A tryptophan sits among the β-strands of the binding site on this target, a pyridoxamine 5'-phosphate oxidase family protein from an unclassified Rhizobium. A 65-residue minibinder was changed against that site in rounds, each made on the best design so far, the baseline. Every structure and binding effect here was computed, and none was measured.

Target sequence: MSATFASIDKEDCLKLLDEIAFGNIVVRNDGPSNILPAFFVREGSKIFGLMLVASGDMQGAMDPDRWRLVANEIKGDQWYLVVISGPSQQFPVTEAFKGERAHAWRLLQERNPCWKGKKLDDVFSVSKKEVAVCFSMWLDEISGYRIESQLFQRLPDP

Starting binder: MKKKLSKKALKKAYQALTVALVDFLEEGDVEGLREALEEFKKYASPEEYEYIKKVIEELIEQKQQ

The two are predicted to dock like this:
Amino acid sequence: MSATFASIDKEDCLKLLDEIAFGNIVVRNDGPSNILPAFFVREGSKIFGLMLVASGDMQGAMDPDRWRLVANEIKGDQWYLVVISGPSQQFPVTEAFKGERAHAWRLLQERNPCWKGKKLDDVFSVSKKEVAVCFSMWLDEISGYRIESQLFQRLPDP
Amino acid sequence: MKKKLSKKALKKAYQALTVALVDFLEEGDVEGLREALEEFKKYASPEEYEYIKKVIEELIEQKQQ
């Protein structure tokens, strides 16, 4: 019952990103990191996504230079981890970024059919305590890890 | 209702543990990983915690070699 781990090459990391639709934006700070849930879709060498930011986290979270994306999945006896960083940009709710937000939302709807035909604000506008922020991130740096243990098969399904 | 709330909190605990695990694998931050594991304990069942703890402690032992 020994756990083992290994690195995953870039090609397999990209395949995992195409299979995993949910992850986290991790914001590097002088203190503890902020961890923000995010939905994403890869298009070529770029990630488009939507992160959920609590109103109290907005000032700390809105510096894209401090972002990395962490995706993970436990599947069978393996725990996969993929980490991405690169030039990132947020797309604020303004006329100037309307096109970018529409593009990101279209990609997300393709990965999440339950959202198809709906507007972003109708799906994510329920709470004023959280704001949905569209973003992009280039895949300049990508690394992945695979952890294998028979004990993962004993975990309850999420 | 209880089950839904426990599941959401557990998912957040896994997310935090995942980030700490990445930091450990890349930077060797054992202290951060153990702190995240203690926080995870608050939301996981005792059995689930024991399985995850065992995996994480084995990984720590391997990397220190």

The binder's first helix lay across the strands, with Leu17 and Leu21 against that tryptophan, target Trp79. Its third helix reached both the N-terminal segment and the C-terminal helix of the target.

Round 1 made p.Glu48Tyr/p.Glu58Asp, both in the third helix. Glu48 had rested on target Leu155 and Pro156, while Glu58 had touched target Ser2 and hydrogen-bonded to the backbone of Ala3. Predicted binding was improved, and the pair entered the baseline. Tyr48 extended along the target's tail to Asp157 and Pro158, and Asp58 kept the backbone bond while also packing against Ala3. Elsewhere, binder Tyr14 engaged target Asn72, and binder Glu26 lost its hydrogen bond to target Tyr145. An aromatic ring plausibly suited the proline-rich tail, but neither change was tested alone.

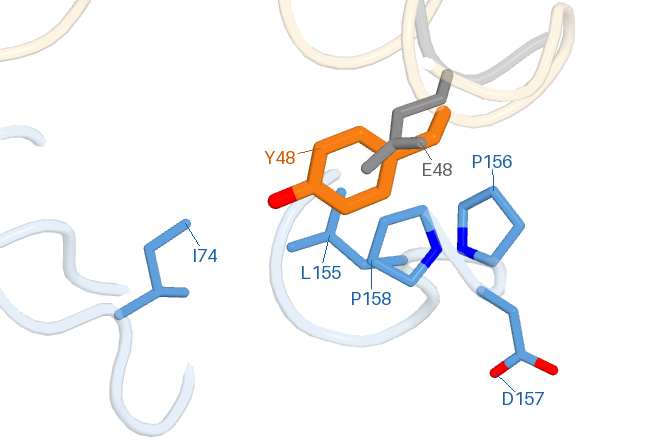
The p.Glu48Tyr change, with the old side chain in gray, the new one in orange, and target Ile74 and Leu155 through Pro158 in blue. Throughout, dashed lines are the polar contacts of just the one model drawn; the text counts only contacts that most of the models share.

Round 2 tried p.Tyr14Val/p.Asp58Asn. Tyr14, in the first helix, had packed against target Asn72 and Trp79 and hydrogen-bonded to both; Asp58 had held target Ser2 and Ala3. The pair made for a much worse predicted binder and was dropped. Val14 found no stable contact, and Asn58 bonded to the backbone of target Met1 instead of Ala3. Losing the ring, shifting that bond, or both could have been responsible.

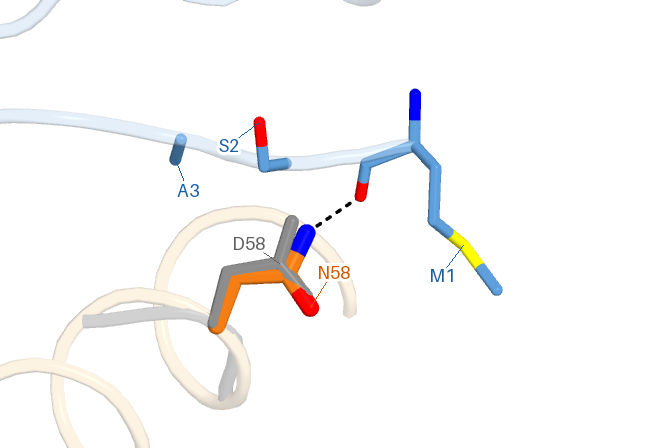
The p.Asp58Asn change beside target Met1, Ser2 and Ala3.

Round 3 looked at p.Glu26Trp/p.Ala44Ile. Glu26, in the first helix, had formed a salt bridge with target Arg68 and leaned on Tyr145, while Ala44, in a binder loop, had only grazed target Pro158. The predicted call was sharply reduced binding, so the baseline stood. The binder could no longer be placed reliably, leaving no new contacts to read. A bulky indole may have fitted poorly where a carboxylate had met polar partners, though the loop change could also have contributed.

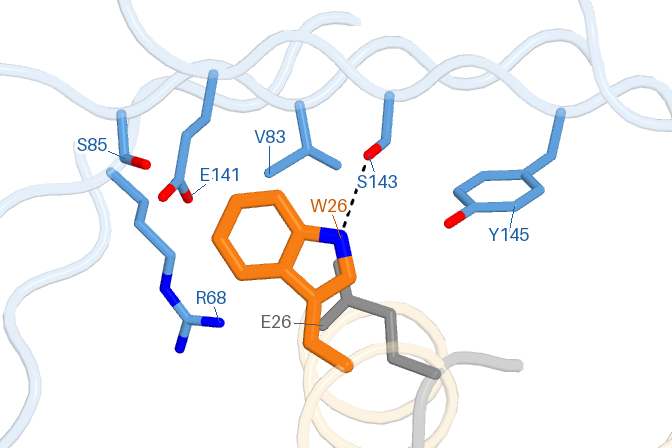
The p.Glu26Trp change with nearby target residues, including Arg68, Ser143 and Tyr145.

Round 4 introduced p.Lys63Ile near the end of the third helix, where the lysine had lain against target Phe5. Relative to the baseline, predicted affinity was maintained, and the change was not kept. Ile63 lay against the same ring, which suggested that its branched hydrocarbon and the aliphatic stem of lysine served about equally well.

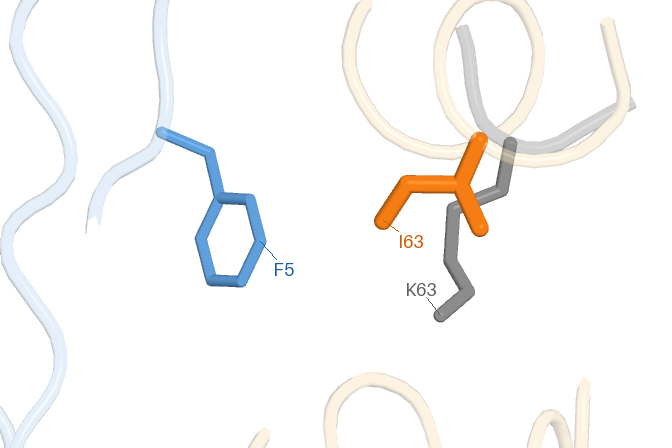
The p.Lys63Ile change next to target Phe5.

Round 5 made p.Leu10Gly, removing a first-helix side chain that had touched target Pro158. Affinity was expected to stay put, and the baseline retained leucine. Gly10 had no lasting contact, and the binder also let go of target Asp157, although its Lys8 gained a salt bridge to target Glu130. Either the leucine's contact was worth little or the new bridge compensated.

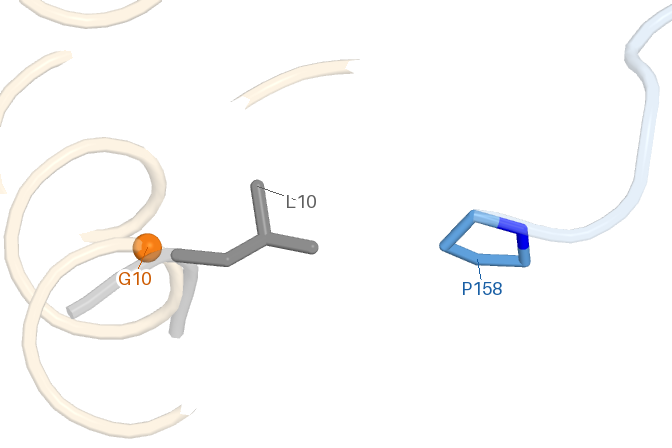
The p.Leu10Gly change next to target Pro158.

Round 6 combined p.Glu26Tyr/p.Gln62Phe. Glu26 had paired with target Arg68 and touched Tyr145, and Gln62, in the third helix, had hydrogen-bonded to the backbone of target Ala3. Adding these changes was predicted to make binding far weaker, and they were discarded. No trustworthy arrangement of the complex emerged. Both aromatic replacements of Glu26 had now ended this way, hinting that its polar surroundings disfavored a large ring, although each had come with a second change.

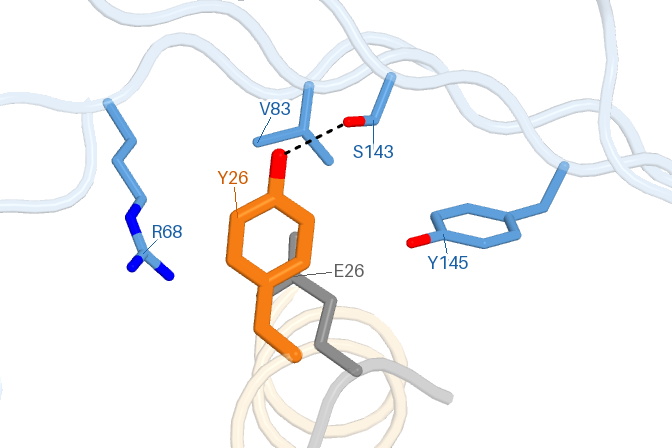
The p.Glu26Tyr change among target Arg68, Val83, Ser143 and Tyr145.

Round 7 tested p.Val19Asp/p.Ile52Trp. Val19, in the first helix, had nestled against target Val26 and Ile35, and Ile52, in the third, against target Trp79. Modelled binding was severely impaired, and neither change was carried forward. Asp19 gained a salt bridge to target Arg68 but left Ile35, while Trp52 spread over target Ile74, Trp79 and Phe152. Meanwhile binder Tyr14 lost its hydrogen bond to Trp79, and binder Leu21 came off target Ile147. The new contacts perhaps failed to repay the cost of stripping water from a charge on a hydrophobic patch, or the indole may have crowded its neighbors.

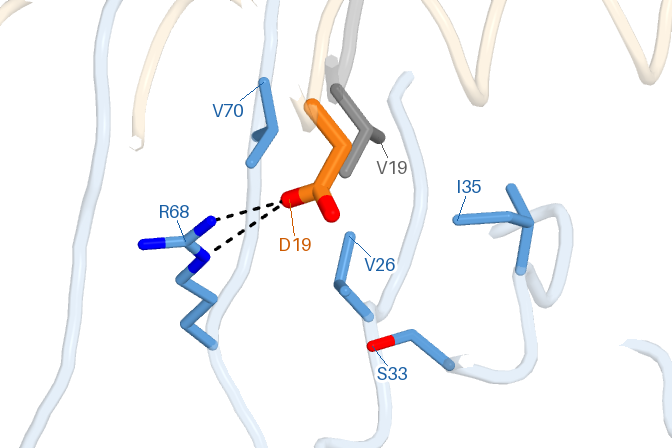
The p.Val19Asp change among target Val26, Ser33, Ile35, Arg68 and Val70.

Round 8 made p.Tyr14Ile/p.Asp58Ile. The tyrosine had bonded to target Asn72 and Trp79, and the aspartate to the backbone of target Ala3. In the prediction this made for a far worse binder, and the baseline stayed. Ile14 had no settled contact, while Ile58 still touched target Ser2 and Ala3 but had no side-chain group able to hydrogen-bond. Both helices had probably loosened their hold, in shares this round could not separate.

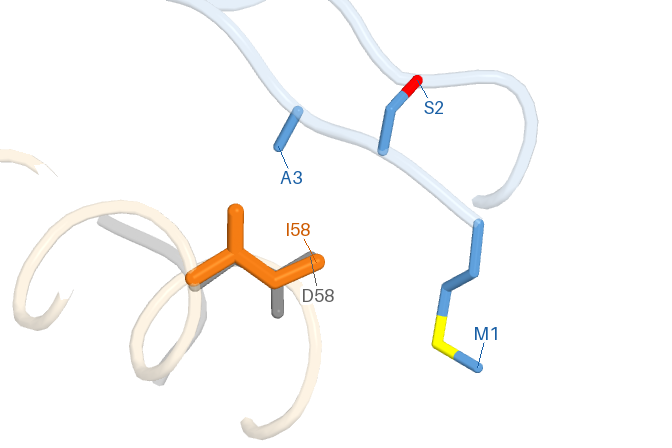
The p.Asp58Ile change beside target Met1, Ser2 and Ala3.

Round 9 examined p.Leu59Val in the third helix, where the leucine had contacted target Ala3, Thr4, Phe5 and Ile147. The computed verdict was enhanced binding, and Val59 joined the baseline. It touched only Phe5 and Ile147. However, binder Gln15 gained a hydrogen bond to target Asn72, and binder Glu26 exchanged its Arg68 salt bridge for hydrogen bonds to target Ser143 and Tyr145. The smaller side chain may have let the binder settle more comfortably onto the strands while preserving the hydrophobic contact that mattered.

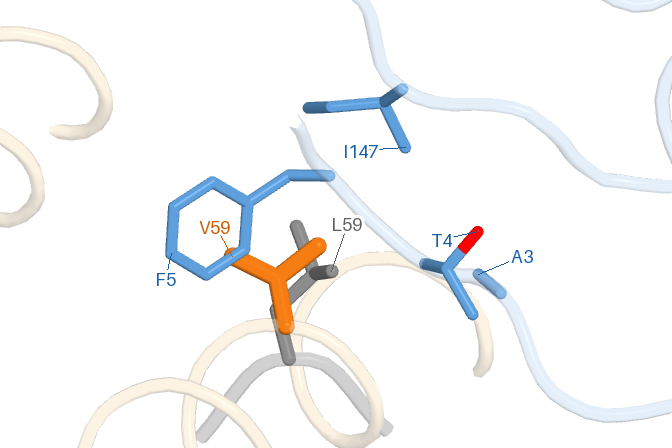
The p.Leu59Val change among target Ala3, Thr4, Phe5 and Ile147.

Round 10 tried p.Tyr14His/p.Glu47Gln. Tyr14 had still been engaging target Asn72 and Trp79, and Glu47, in the third helix, had rested on target Pro156. Predicted affinity held at about the baseline level, and the pair was not adopted. Gln47 stayed on the proline, but His14 merely brushed Trp79, so the tyrosine's hydrogen bonds appeared dispensable. A flat ring may suit this helical position better than β-branched valine or isoleucine, though the contacts did not explain the tolerance, and those earlier rounds had also altered Asp58.

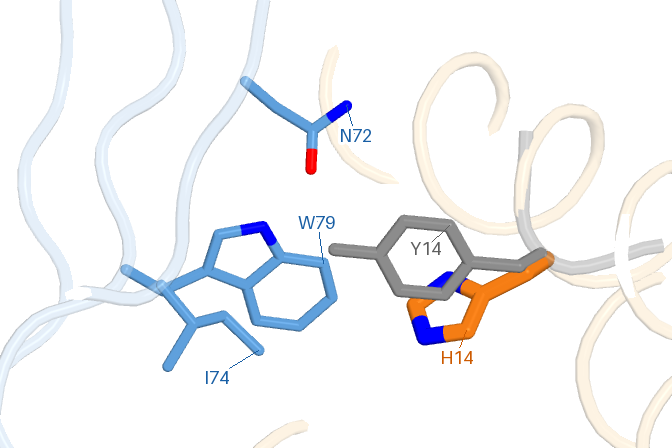
The p.Tyr14His change near target Asn72, Ile74 and Trp79.

Round 11 placed p.Leu10Arg/p.Val22Thr in the first helix. Leu10 had touched target Pro158, and Val22 had sat on target Leu81 and Val83. Affinity was predicted to remain about where it was, and the baseline was left alone. Arg10 still reached Pro158, Thr22 lay on target Val70 and Val83, and binder Thr18 gained a hydrogen bond to target Asn72. Threonine has nearly the shape of valine, which probably let it fit despite its hydroxyl.

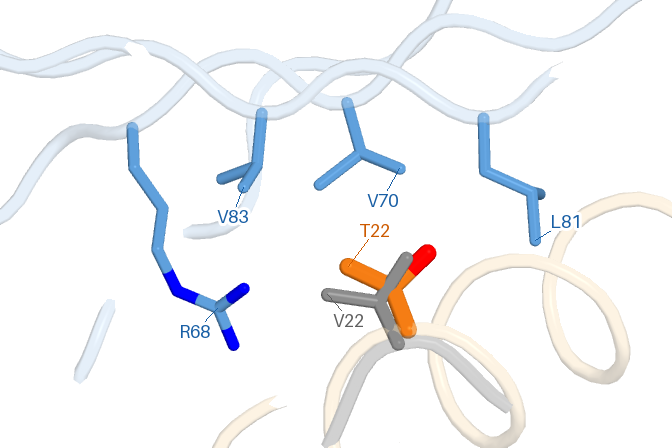
The p.Val22Thr change among target Arg68, Val70, Leu81 and Val83.

Round 12 brought p.Thr18Ser/p.Glu47Arg. Thr18, in the first helix, had packed against target Asn72, Trp79 and Leu81, and Glu47 against target Pro156. Adding the pair was expected to leave binding no different, and it was set aside. Ser18 contacted only Asn72 but hydrogen-bonded to it, perhaps offsetting the lost methyl group. Arg47 stayed on the proline, suggesting that charge mattered little there.

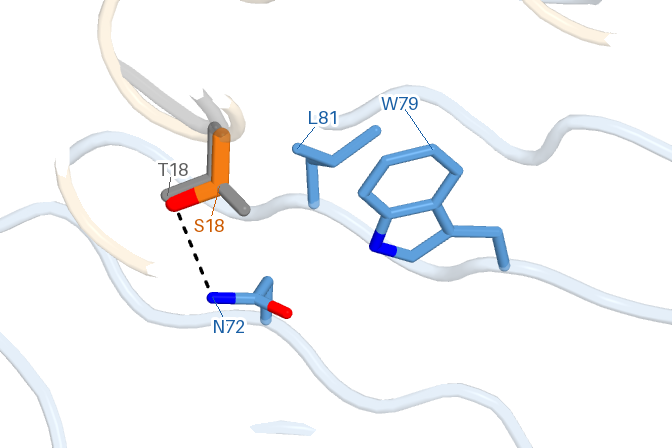
The p.Thr18Ser change near target Asn72, Trp79 and Leu81.

Round 13 made p.Glu47Leu/p.Gln62Arg. Glu47 had touched target Pro156; Gln62, in this baseline, had lain along target Thr4 and Phe5 and bonded to the Phe5 backbone. Computed binding was preserved, with no update to the baseline. Leu47 kept the proline contact, and Arg62 kept the packing while bonding to the backbone of target Ala3. Either long hydrogen-bonding side chain could apparently find a partner on this stretch of main chain.

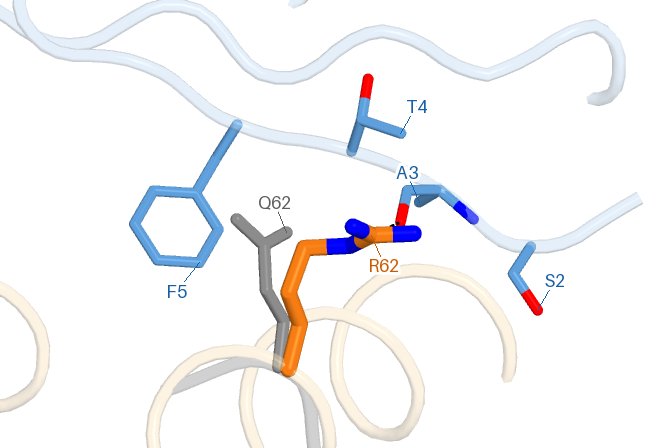
The p.Gln62Arg change alongside target Ser2, Ala3, Thr4 and Phe5.

Round 14 tested p.Asp58Ile alone, replacing the aspartate that had touched target Ser2 and bonded to the Ala3 backbone. This made for a worse predicted binder, and Asp58 stayed. Ile58 retained the packing without the bond, and binder Gln62 shifted its own bond from target Phe5 to Ala3. Position 58 thus seemed to need a polar group suited to that backbone. The larger loss in round 8 suggested an added cost from Ile14, although the baselines differed.

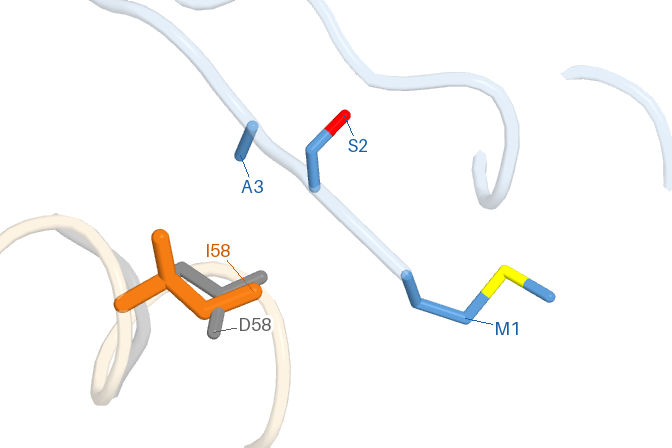
The p.Asp58Ile change with target Met1, Ser2 and Ala3.

Round 15 looked at p.Ala16Ser, where the first-helix alanine had only skimmed target Ile35. The predicted call was no appreciable effect on binding, and alanine was retained. Ser16 made the same glancing contact, presumably too peripheral for a hydroxyl to matter.

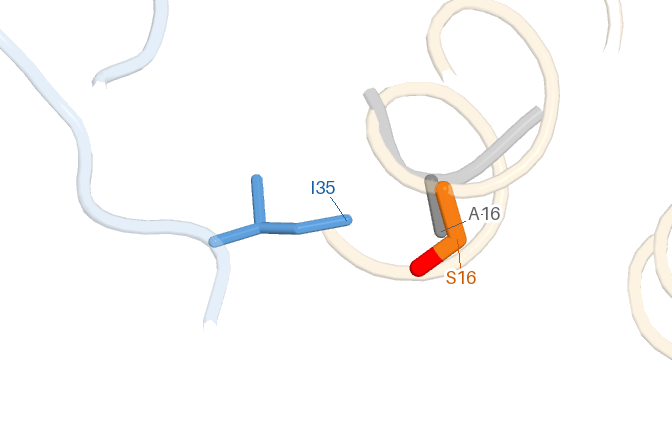
The p.Ala16Ser change next to target Ile35.

Round 16 paired p.Gln15His/p.Ala16Gly in the first helix. Gln15 had hydrogen-bonded to target Asn24 and Asn72, and Ala16 had grazed target Ile35. With the baseline as reference, modelled affinity was maintained, and the pair was not taken up. His15 held on to Asn24 but not Asn72, and Gly16 remained at the fringe of Ile35. The bond to Asn72 was therefore probably worth little by itself.

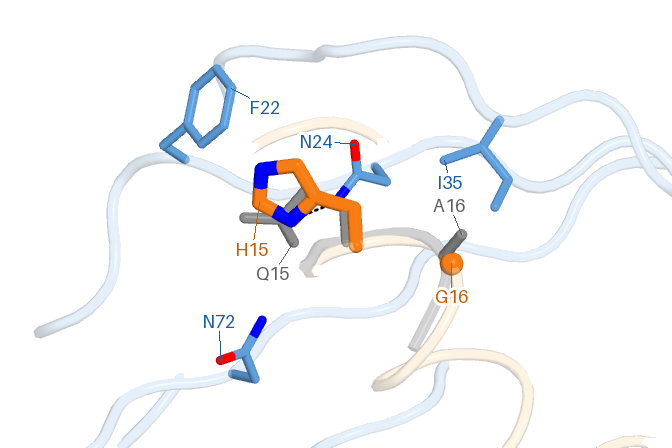
The p.Gln15His/p.Ala16Gly changes near target Phe22, Asn24, Ile35 and Asn72.

The best design overall was the baseline from round 9, carrying p.Glu48Tyr/p.Glu58Asp/p.Leu59Val. It was predicted to bind better than the starting design, and its interface was modelled with confidence.

Final binder: MKKKLSKKALKKAYQALTVALVDFLEEGDVEGLREALEEFKKYASPEYYEYIKKVIEDVIEQKQQ

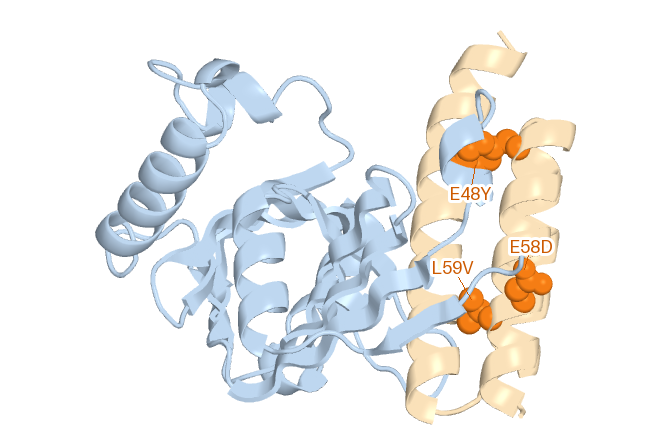
The whole final complex, with the target in pale blue, the binder in pale orange, and the side chains that differ from the start as orange spheres.

Taken together, the predictions favored a first helix with a largely hydrophobic face toward the strands: binder Val19 on target Val26, Ile35 and Val70, Leu21 on target Trp79, Leu81 and Ile147, and Leu25 on target Phe5 and Tyr145, although those leucines were never varied. Binder position 22 accepted valine or threonine, 18 threonine or serine, and 14 tyrosine or histidine. At the polar border, binder Asp23, also untested, paired with target Arg68, and Glu26 with target Ser143 and Tyr145.

On the third helix, the predictions favored a compact valine at 59, an aspartate at 58 bonded to the target's N-terminal backbone and, as part of a pair with it, a tyrosine at 48 along the target's tail. Glutamine or arginine served at 62, and binder positions 10, 15, 16, 47 and 63 tolerated what was tried without gaining from it. The clearest thing to avoid was trading Asp58 for hydrophobic isoleucine. On the evidence of paired changes only, the predictions also argued against β-branched residues at 14, large aromatics at 26, and a charge at 19 combined with extra bulk at 52.